A nanobody against a Prochlorococcus annexin

The site on this Prochlorococcus annexin posed a problem of mixed chemistry. Its largely helical surface set tyrosines and leucines among amides and charges of both signs, so a binder had to cover nonpolar patches while leaving the neighboring polar groups with partners or access to water. All structures were modelled, and every effect on binding was a computed judgment of the predicted interface rather than a measurement.

Target sequence, possibly a single domain: MKEMHNENNIMTSSAKKYNHYQNSSNKYSEFDKRKLRGKMNNLFNGSAEDKLKALNLAEELADKSTLPILRRGLKDMDPEIVELSASLIGKFK

Starting nanobody: EVQLVESGGGLVRAGGSLRLSCAASLRSPTLFILDMGWFRQDPGKEREFVAAIEIYLGKTSYPDSVKGRFTISKDNARNAVYLQMNNLKPEDTAVYYCAVIVRVLGRRPSDTYWGQGTQVTVSS

Backbone model:
Amino acid sequence: MKEMHNENNIMTSSAKKYNHYQNSSNKYSEFDKRKLRGKMNNLFNGSAEDKLKALNLAEELADKSTLPILRRGLKDMDPEIVELSASLIGKFK
Amino acid sequence: EVQLVESGGGLVRAGGSLRLSCAASLRSPTLFILDMGWFRQDPGKEREFVAAIEIYLGKTSYPDSVKGRFTISKDNARNAVYLQMNNLKPEDTAVYYCAVIVRVLGRRPSDTYWGQGTQVTVSS
């Protein structure tokens, strides 16, 4: 699908700046990243659903500080968690 | 797919208050909401940013035009966001749109979904 919505062509500069910030690697401070890593660890102690939330947070953070959680996922009993963790690790090469 | 249900608009006199609500329904367990927010638009004008909240940490953002008057909040259990609008002015008259930034786990970039809009009219 090209162009999901025509509204994207009429967004203000402030709306465009907001969307860019929310998708950029600079979205989170180092303090924010520490808090997010804590949330990931807690979620990974939970259900399969909680582990998926943790993997989503790891992908959102998108830096090498998430590798310990992703490596933990490689050892999970759930094959889906293992597969997703491996895929996310692969994005760091 | 994502569905958005907006409510809470209407007609109010200047100085009054309204509370907008937006609830998101996600069709897949691999869809995740990253941010929710509100934009507004007058006919023939560009859509203007009003408020946003980041879902994981709860960080909020507002333009100067609404700071101190508008408050965004969330209910993560319901995938819902609320906009409390106080001390409304005729200039706040617009169609208000809910916006949600959503990502499929394992894929980038995220996508933005928009609601259908709810009319807010502030009379003098």
């Amino acid at each position: 699908m090209k162009e999901m919505h025509n509204e994207n062509n009429i967004m203000t500069s402030s709306a465009k700046k907001y969307n860019h910030y929310q998708n950029s690697s600079n979205k989170y401070s180092e303090f924010d990243k520490r808090k997010l890593r804590g949330k990931m660890n807690n979620l990974f102690n939970g259900s399969a659903e909680d582990k998926l939330k943790a993997l989503n947070l790891a992908e959102e953070l998108a830096d090498k500080s998430t590798l310990p959680i992703l490596r933990r996922g490689l050892k999970d009993m759930d094959p889906e968690i293992v597969e997703l963790s491996a895929s996310l690790i692969g994005k760091f090469k | 797919e994502v569905q958005l249900v907006e409510s809470g608009g209407g007609l109010v006199r200047a100085g009054g208050s309204l509370r907008l609500s937006c609830a998101a329904s996600l069709r897949s367990p691999t869809l995740f909401i990253l941010d929710m927010g509100w934009f507004r638009q007058d006919p023939g004008k560009e859509r203007e940013f009003v408020a946003a909240i980041e879902i994981y940490l709860g960080k909020t953002s507002y333009p100067d035009s609404v700071k101190g008057r508008f408050t965004i909040s969330k209910d993560n259990a319901r995938n819902a966001v609320y906009l409390q609008m106080n001390n409304l002015k005729p200039e706040d008259t617009a169609v208000y749109y809910c916006a949600v930034i959503v990502r499929v786990l394992g894929r980038r970039p995220s996508d933005t979904y928009w609601g259908q809009g709810t009319q807010v009219t502030v009379s003098s």

Residues are numbered sequentially along each chain, without an antibody numbering scheme. Every mutation was in the binder, and each mutant was made from and compared with the parent, the best design up to that point.

1. R103K+R108K scored about level with the parent. In CDR3, K103 kept the salt bridges to target E59 and E60, whereas K108 gave up the arginine's salt bridge to E60 and its hydrogen bonds to the target backbone. A positive charge at 103 apparently served this acidic patch in either form. The parent was retained.

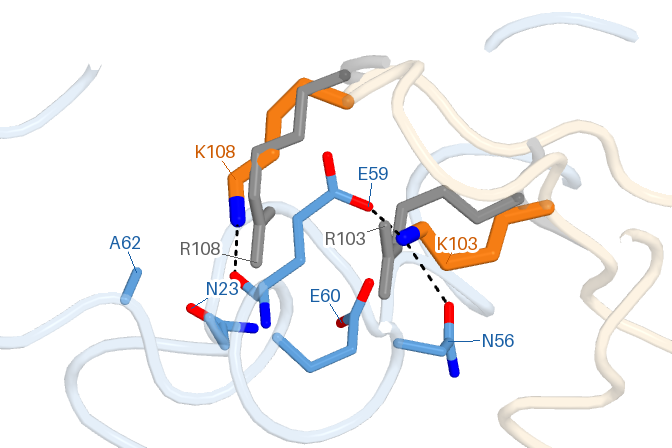
R103K+R108K near target N56, E59 and E60, with old side chains gray, new ones orange and target residues blue. Only one of the repeated predictions is pictured each time, with dashes for its possible hydrogen bonds; the text follows the consensus of the predictions, so the two can differ.

2. D35F+L57K was predicted to weaken binding greatly and was discarded. In CDR1, D35 had formed a salt bridge with target K27, while L57 in CDR2 had packed against target Y28, D32, K35, L36 and K39. The mutant could not be placed reliably, so losing the carboxylate, adding a bulky ring and bringing a lysine toward other lysines all remained possible causes.

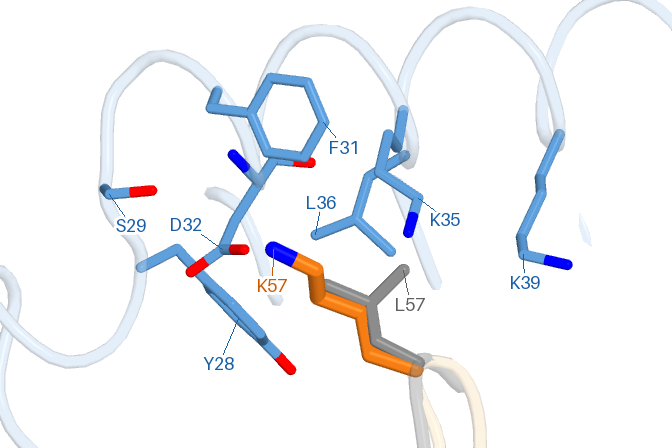
L57K laid onto the parent's pose, near target Y28, D32, K35, L36 and K39.

3. P29R+E54H scored far above the parent and replaced it. In CDR1, the proline had made no lasting contact, but R29 reached target E80 to form a salt bridge. In CDR2, H54 packed against and hydrogen-bonded to target Y28, as the glutamate had. The new ion pair was the most visible gain, although neither mutation was tested alone.

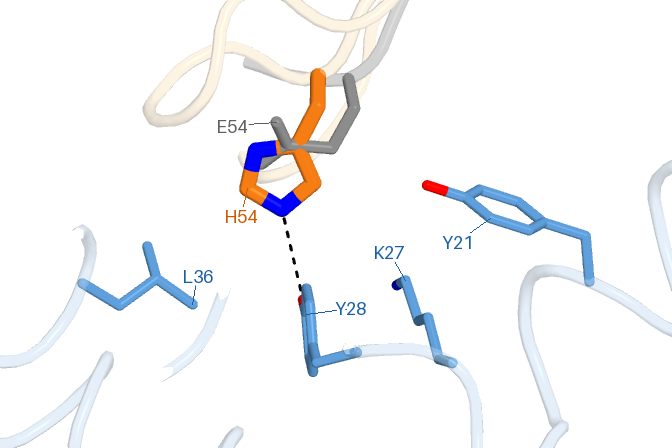
E54H beside target Y21, K27 and Y28.

4. F32K+R108N was computed to be strongly unfavorable, and the parent stood. In CDR1, K32 kept the phenylalanine's packing on target L52, K53 and N56 and even added a salt bridge to E49. N108 lost the arginine's hydrogen bond to the backbone of target E59. That loss, or the new charge beside target K53, may have outweighed the added ion pair.

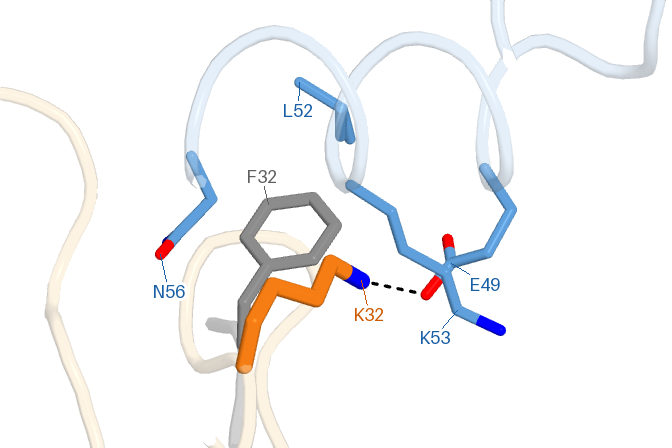
F32K among target E49, L52, K53 and N56.

5. R29K+L57Y scored far below the parent and was dropped. The mutations replaced the binder's partner for target E80 and the leucine lying against target Y28, D32, K35 and L36. No dependable pose emerged. Since lysine preserved the charge at 29, a poor fit of the larger tyrosine was the more plausible explanation.

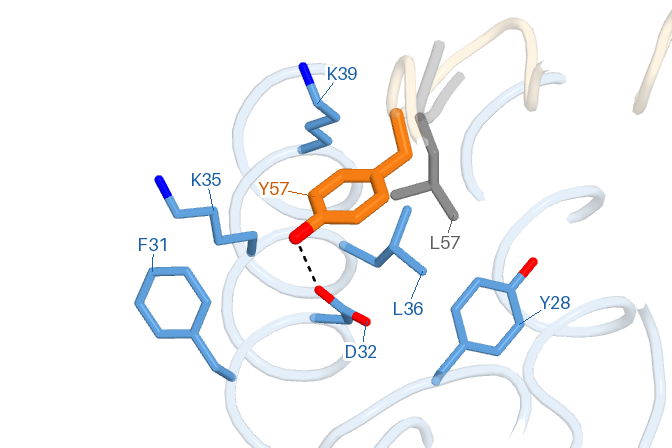
L57Y near target Y28, D32, K35 and L36.

6. F32Y+G106E was predicted to weaken binding and was not kept. Y32 packed much as the phenylalanine had. In CDR3, E106 retained the glycine's backbone hydrogen bond to target E59 and added contacts with L84 and S87, but brought an acid toward an already acidic patch. Elsewhere, binder D35 and Y56 lost hydrogen bonds to target Q22 and K39, respectively.

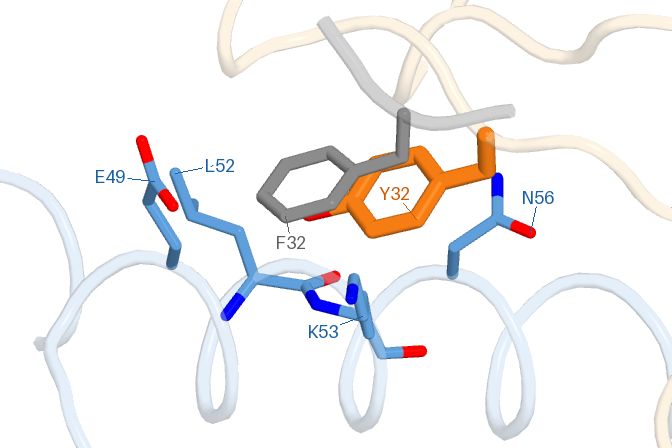
F32Y beside target L52, K53 and N56.

7. D35T was computed to be about neutral, leaving the parent in place. Threonine gave up the salt bridge to target K27 but kept the hydrogen bond to Q22 and packed against Y18. A compact polar side chain could therefore stand in for the charged one.

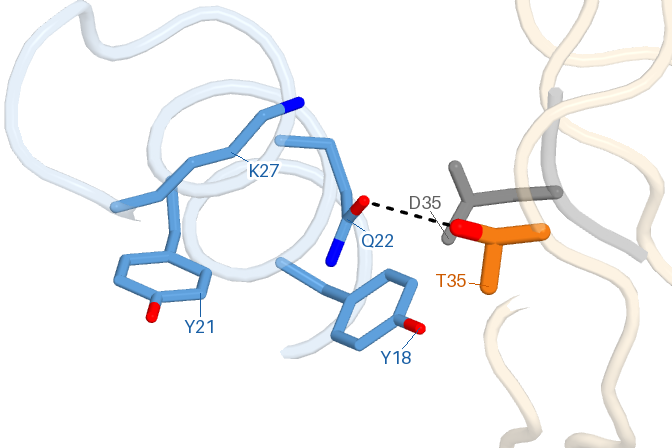
D35T among target Y18, Q22 and K27.

8. With F32Y+I101V, predicted binding hardly changed, and the parent stayed. Y32 again covered target L52, K53 and N56, and the shorter V101 in CDR3 still reached target Y18 and Q22. This tolerance of tyrosine suggested that G106E had been the liability in mutant 6.

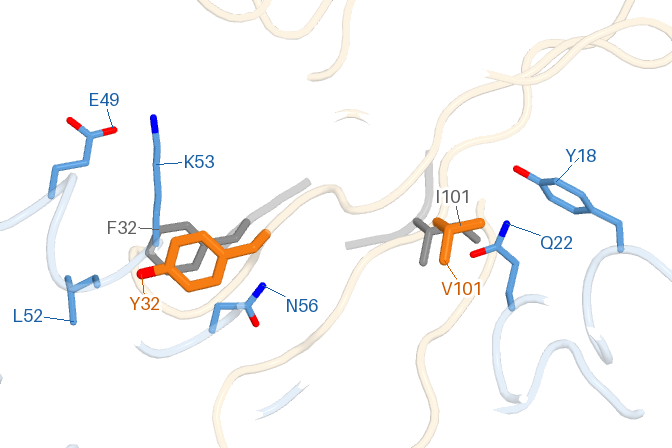
F32Y+I101V with target Y18, Q22, L52, K53 and N56.

9. A52Q was predicted to strengthen binding and became the parent. The CDR2 alanine had packed on target Y18, whereas glutamine only grazed Y18 and Q22. Binder D35 gained packing against Y18 while binder F49 lost it. These contacts did not readily explain the gain, though it belonged to this single mutation.

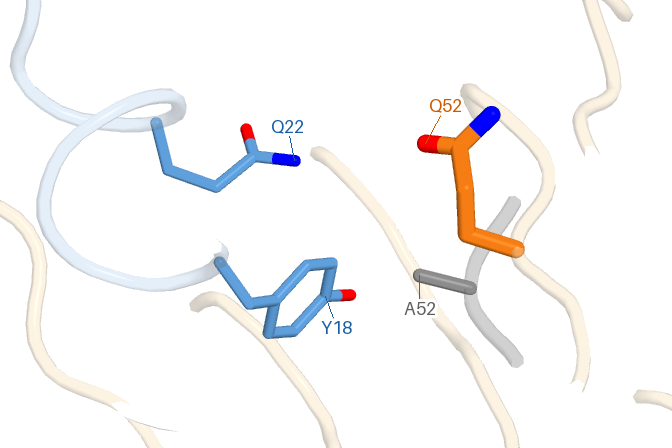
A52Q near target Y18 and Q22.

10. F32S+S110N scored above the parent and was carried forward. S32 gave up target L52 and K53 but still touched N56, to which binder T30 gained a backbone hydrogen bond. In CDR3, N110 kept the serine's backbone bond to target N23 and exchanged its side-chain bond there for bonds to E60 and the backbone of Q22. The amide's ability to link these sites may have helped, as may the room freed in CDR1.

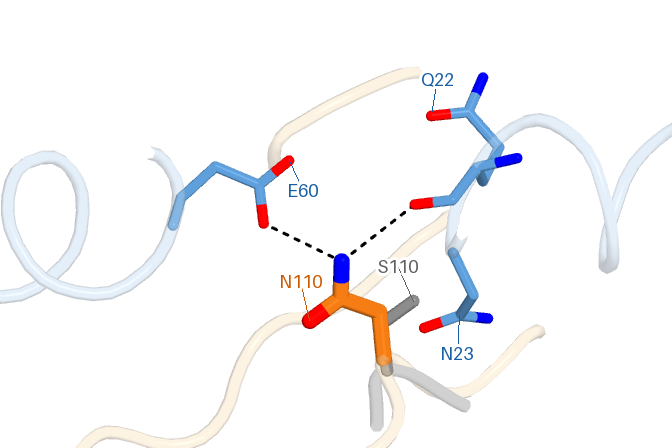
S110N among target Q22, N23 and E60.

11. G106M+N110D was computed to be unfavorable and was set aside. M106 kept the backbone bond to target E59 and added packing on S87 and L88. D110 lost the asparagine's hydrogen bonds and put a negative charge near target E60. Replacing a donor with a like charge offered a likely explanation, though a cost from losing glycine could not be excluded.

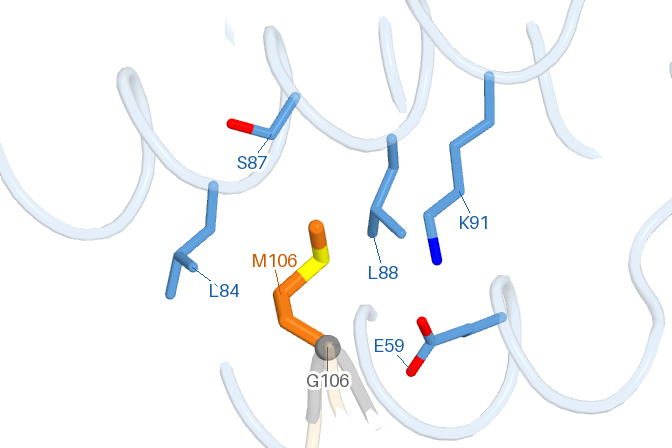
G106M near target E59, S87 and L88.

12. For L34D+D35L, the prediction was much weaker binding, so the parent remained. In CDR1, L34 had packed against target E60, where D34 now faced a like charge. L35 still touched target Q22 but could not reproduce the aspartate's hydrogen bonds to Y18 and Q22. The composition was unchanged, yet both side chains appeared mismatched to their surroundings.

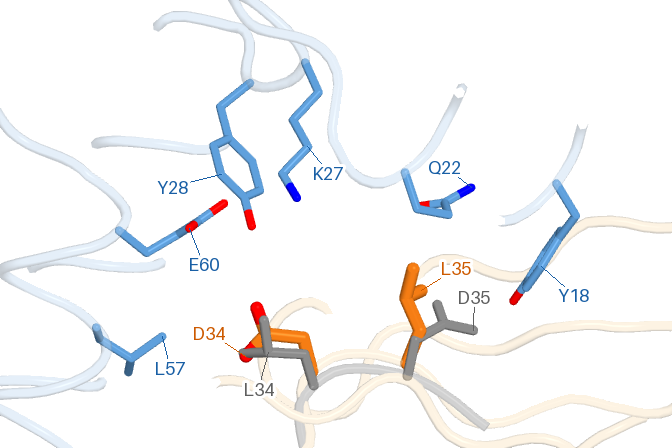
L34D+D35L with target Y18, Q22 and E60.

13. R29V+S32Y scored below the parent and went no further. Valine lost the arginine's salt bridge to target E80 and its packing on L52. Y32 restored aromatic contact with target L52 and K53, but the backbone bond from binder T30 to target N56 disappeared. The recovered packing seemingly did not repay these losses.

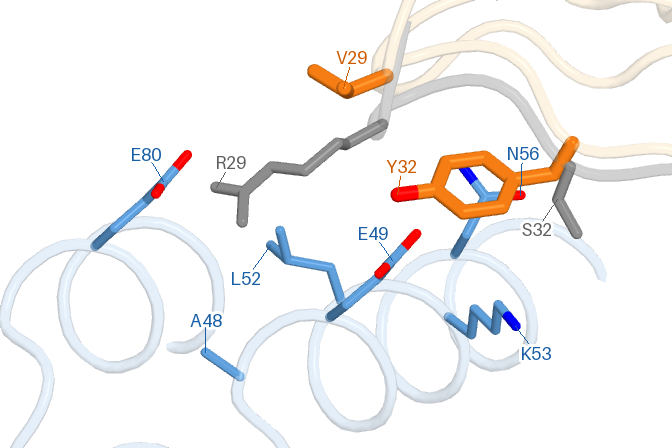
R29V+S32Y near target L52, K53, N56 and E80.

14. D35S+R107N was predicted to weaken binding, and the parent was kept. In CDR3, position 107 only brushed target E59 with either side chain. S35 lost the aspartate's packing and hydrogen bonds at target Y18 and Q22, although binder Q52 took up bonds to both. Serine may have filled this site less well than aspartate or threonine, and removing a positive charge near E59 may also have mattered.

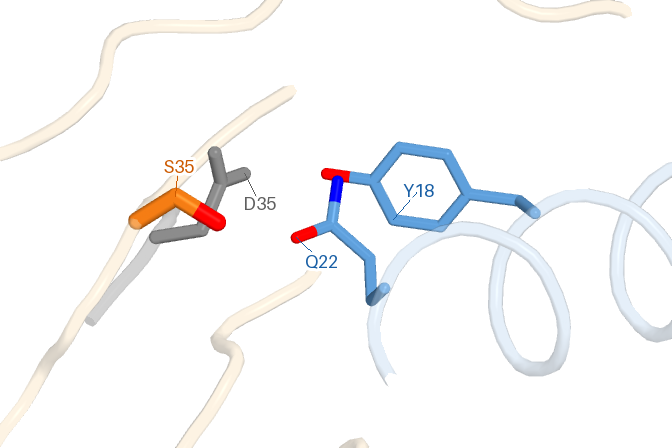
D35S beside target Y18 and Q22.

15. R29K+V104N scored on a par with the parent and was not adopted. K29 lost the salt bridge to target E80 but still packed on L52, while CDR3 position 104 remained at the fringe of target N56 and E59. The ion pair thus seemed dispensable when a long basic side chain remained, which further implicated L57Y in mutant 5.

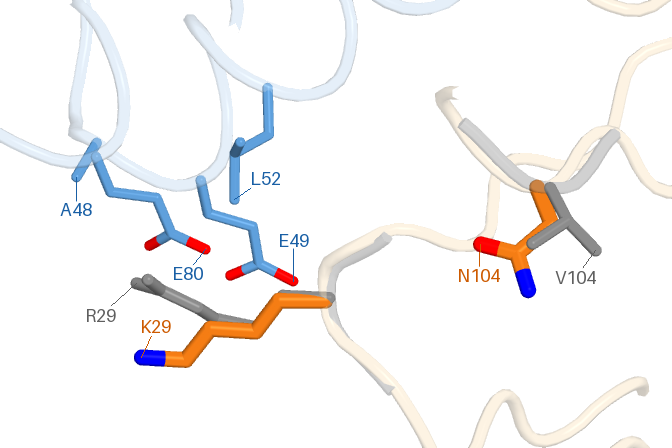
R29K+V104N, shown with target E49, L52 and E80.

16. S32R+P109V was computed to be highly unfavorable and was rejected. R32 extended the serine's contact with target N56 to K53, and binder T30 lost its backbone bond to N56. Position 109 scarcely met target N23 before or after. As in mutant 4, a positive charge beside target K53 was suspect, but removing proline might also have loosened CDR3.

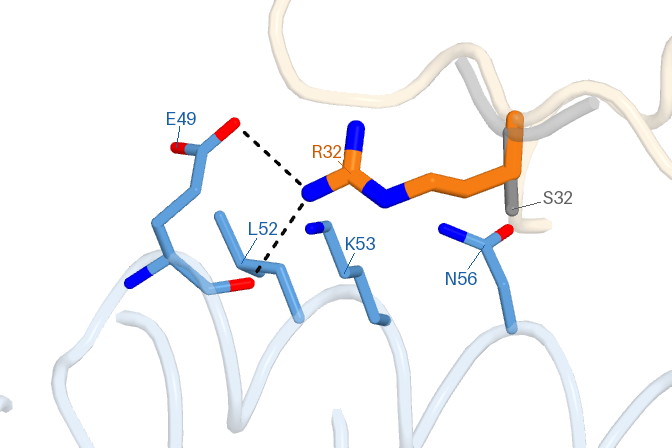
S32R near target K53 and N56.

17. D35A+R108E scored below the parent, which was retained. Alanine lost the hydrogen bonds to target Y18 and Q22 and packed on Y21 as the binder shifted position. R108 had lain lightly against target E59 and E60, whereas E108 made no persistent contact. Both the lost polar anchor and the charge reversal near those acids could have contributed.

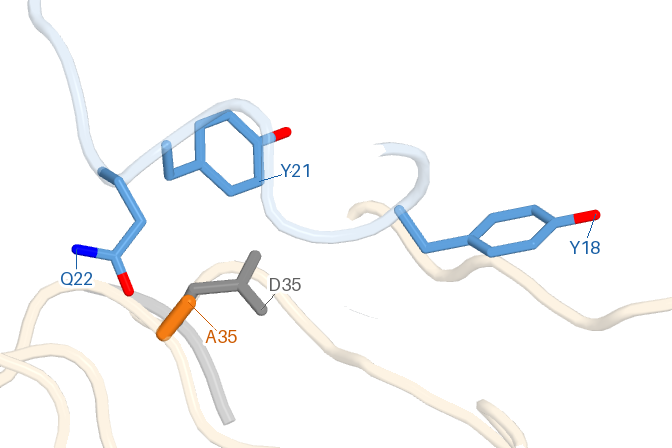
D35A among target Y18, Y21 and Q22.

The best design overall was mutant 10, which carried P29R+F32S+A52Q+E54H+S110N. It scored far above the starting nanobody, and its interface was predicted with confidence.

Final sequence: EVQLVESGGGLVRAGGSLRLSCAASLRSRTLSILDMGWFRQDPGKEREFVAQIHIYLGKTSYPDSVKGRFTISKDNARNAVYLQMNNLKPEDTAVYYCAVIVRVLGRRPNDTYWGQGTQVTVSS

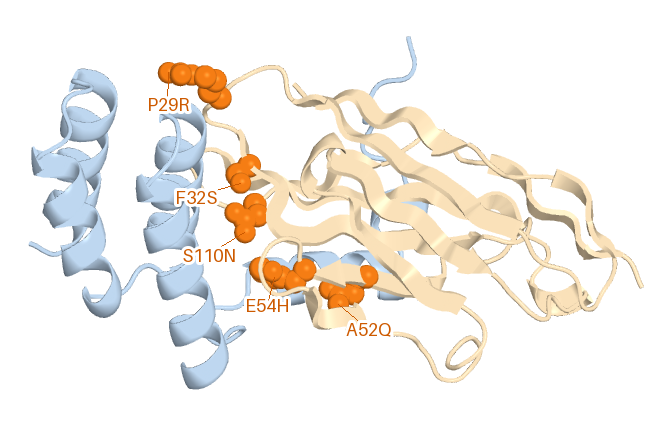
The final complex, with the target pale blue, the binder pale orange and side chains that differ from the start shown as orange spheres.

The predictions favored a binder that matched each patch separately. Target Y18 and Q22 were best served by aspartate or threonine at binder 35, with isoleucine or valine at 101 and glutamine at 52, while framework F39 packed nearby. Around target Y28, the favored design had histidine at 54 and leucine at 57. Target E59 and E60 were met by a basic residue at 103, the backbone of glycine 106 and a hydrogen-bonding amide at 110, with binder L34 and L105 supplying packing. Near target L52, N56 and E80, a long basic side chain at 29 and a small serine at 32 were preferred.

The predictions argued against acids near target E59 and E60, positive charge at binder 32, nonpolar side chains or serine at 35, and lysine or tyrosine at 57. These warnings were inferences from paired mutations, and several of those mutants showed that added contacts alone did not ensure stronger predicted binding.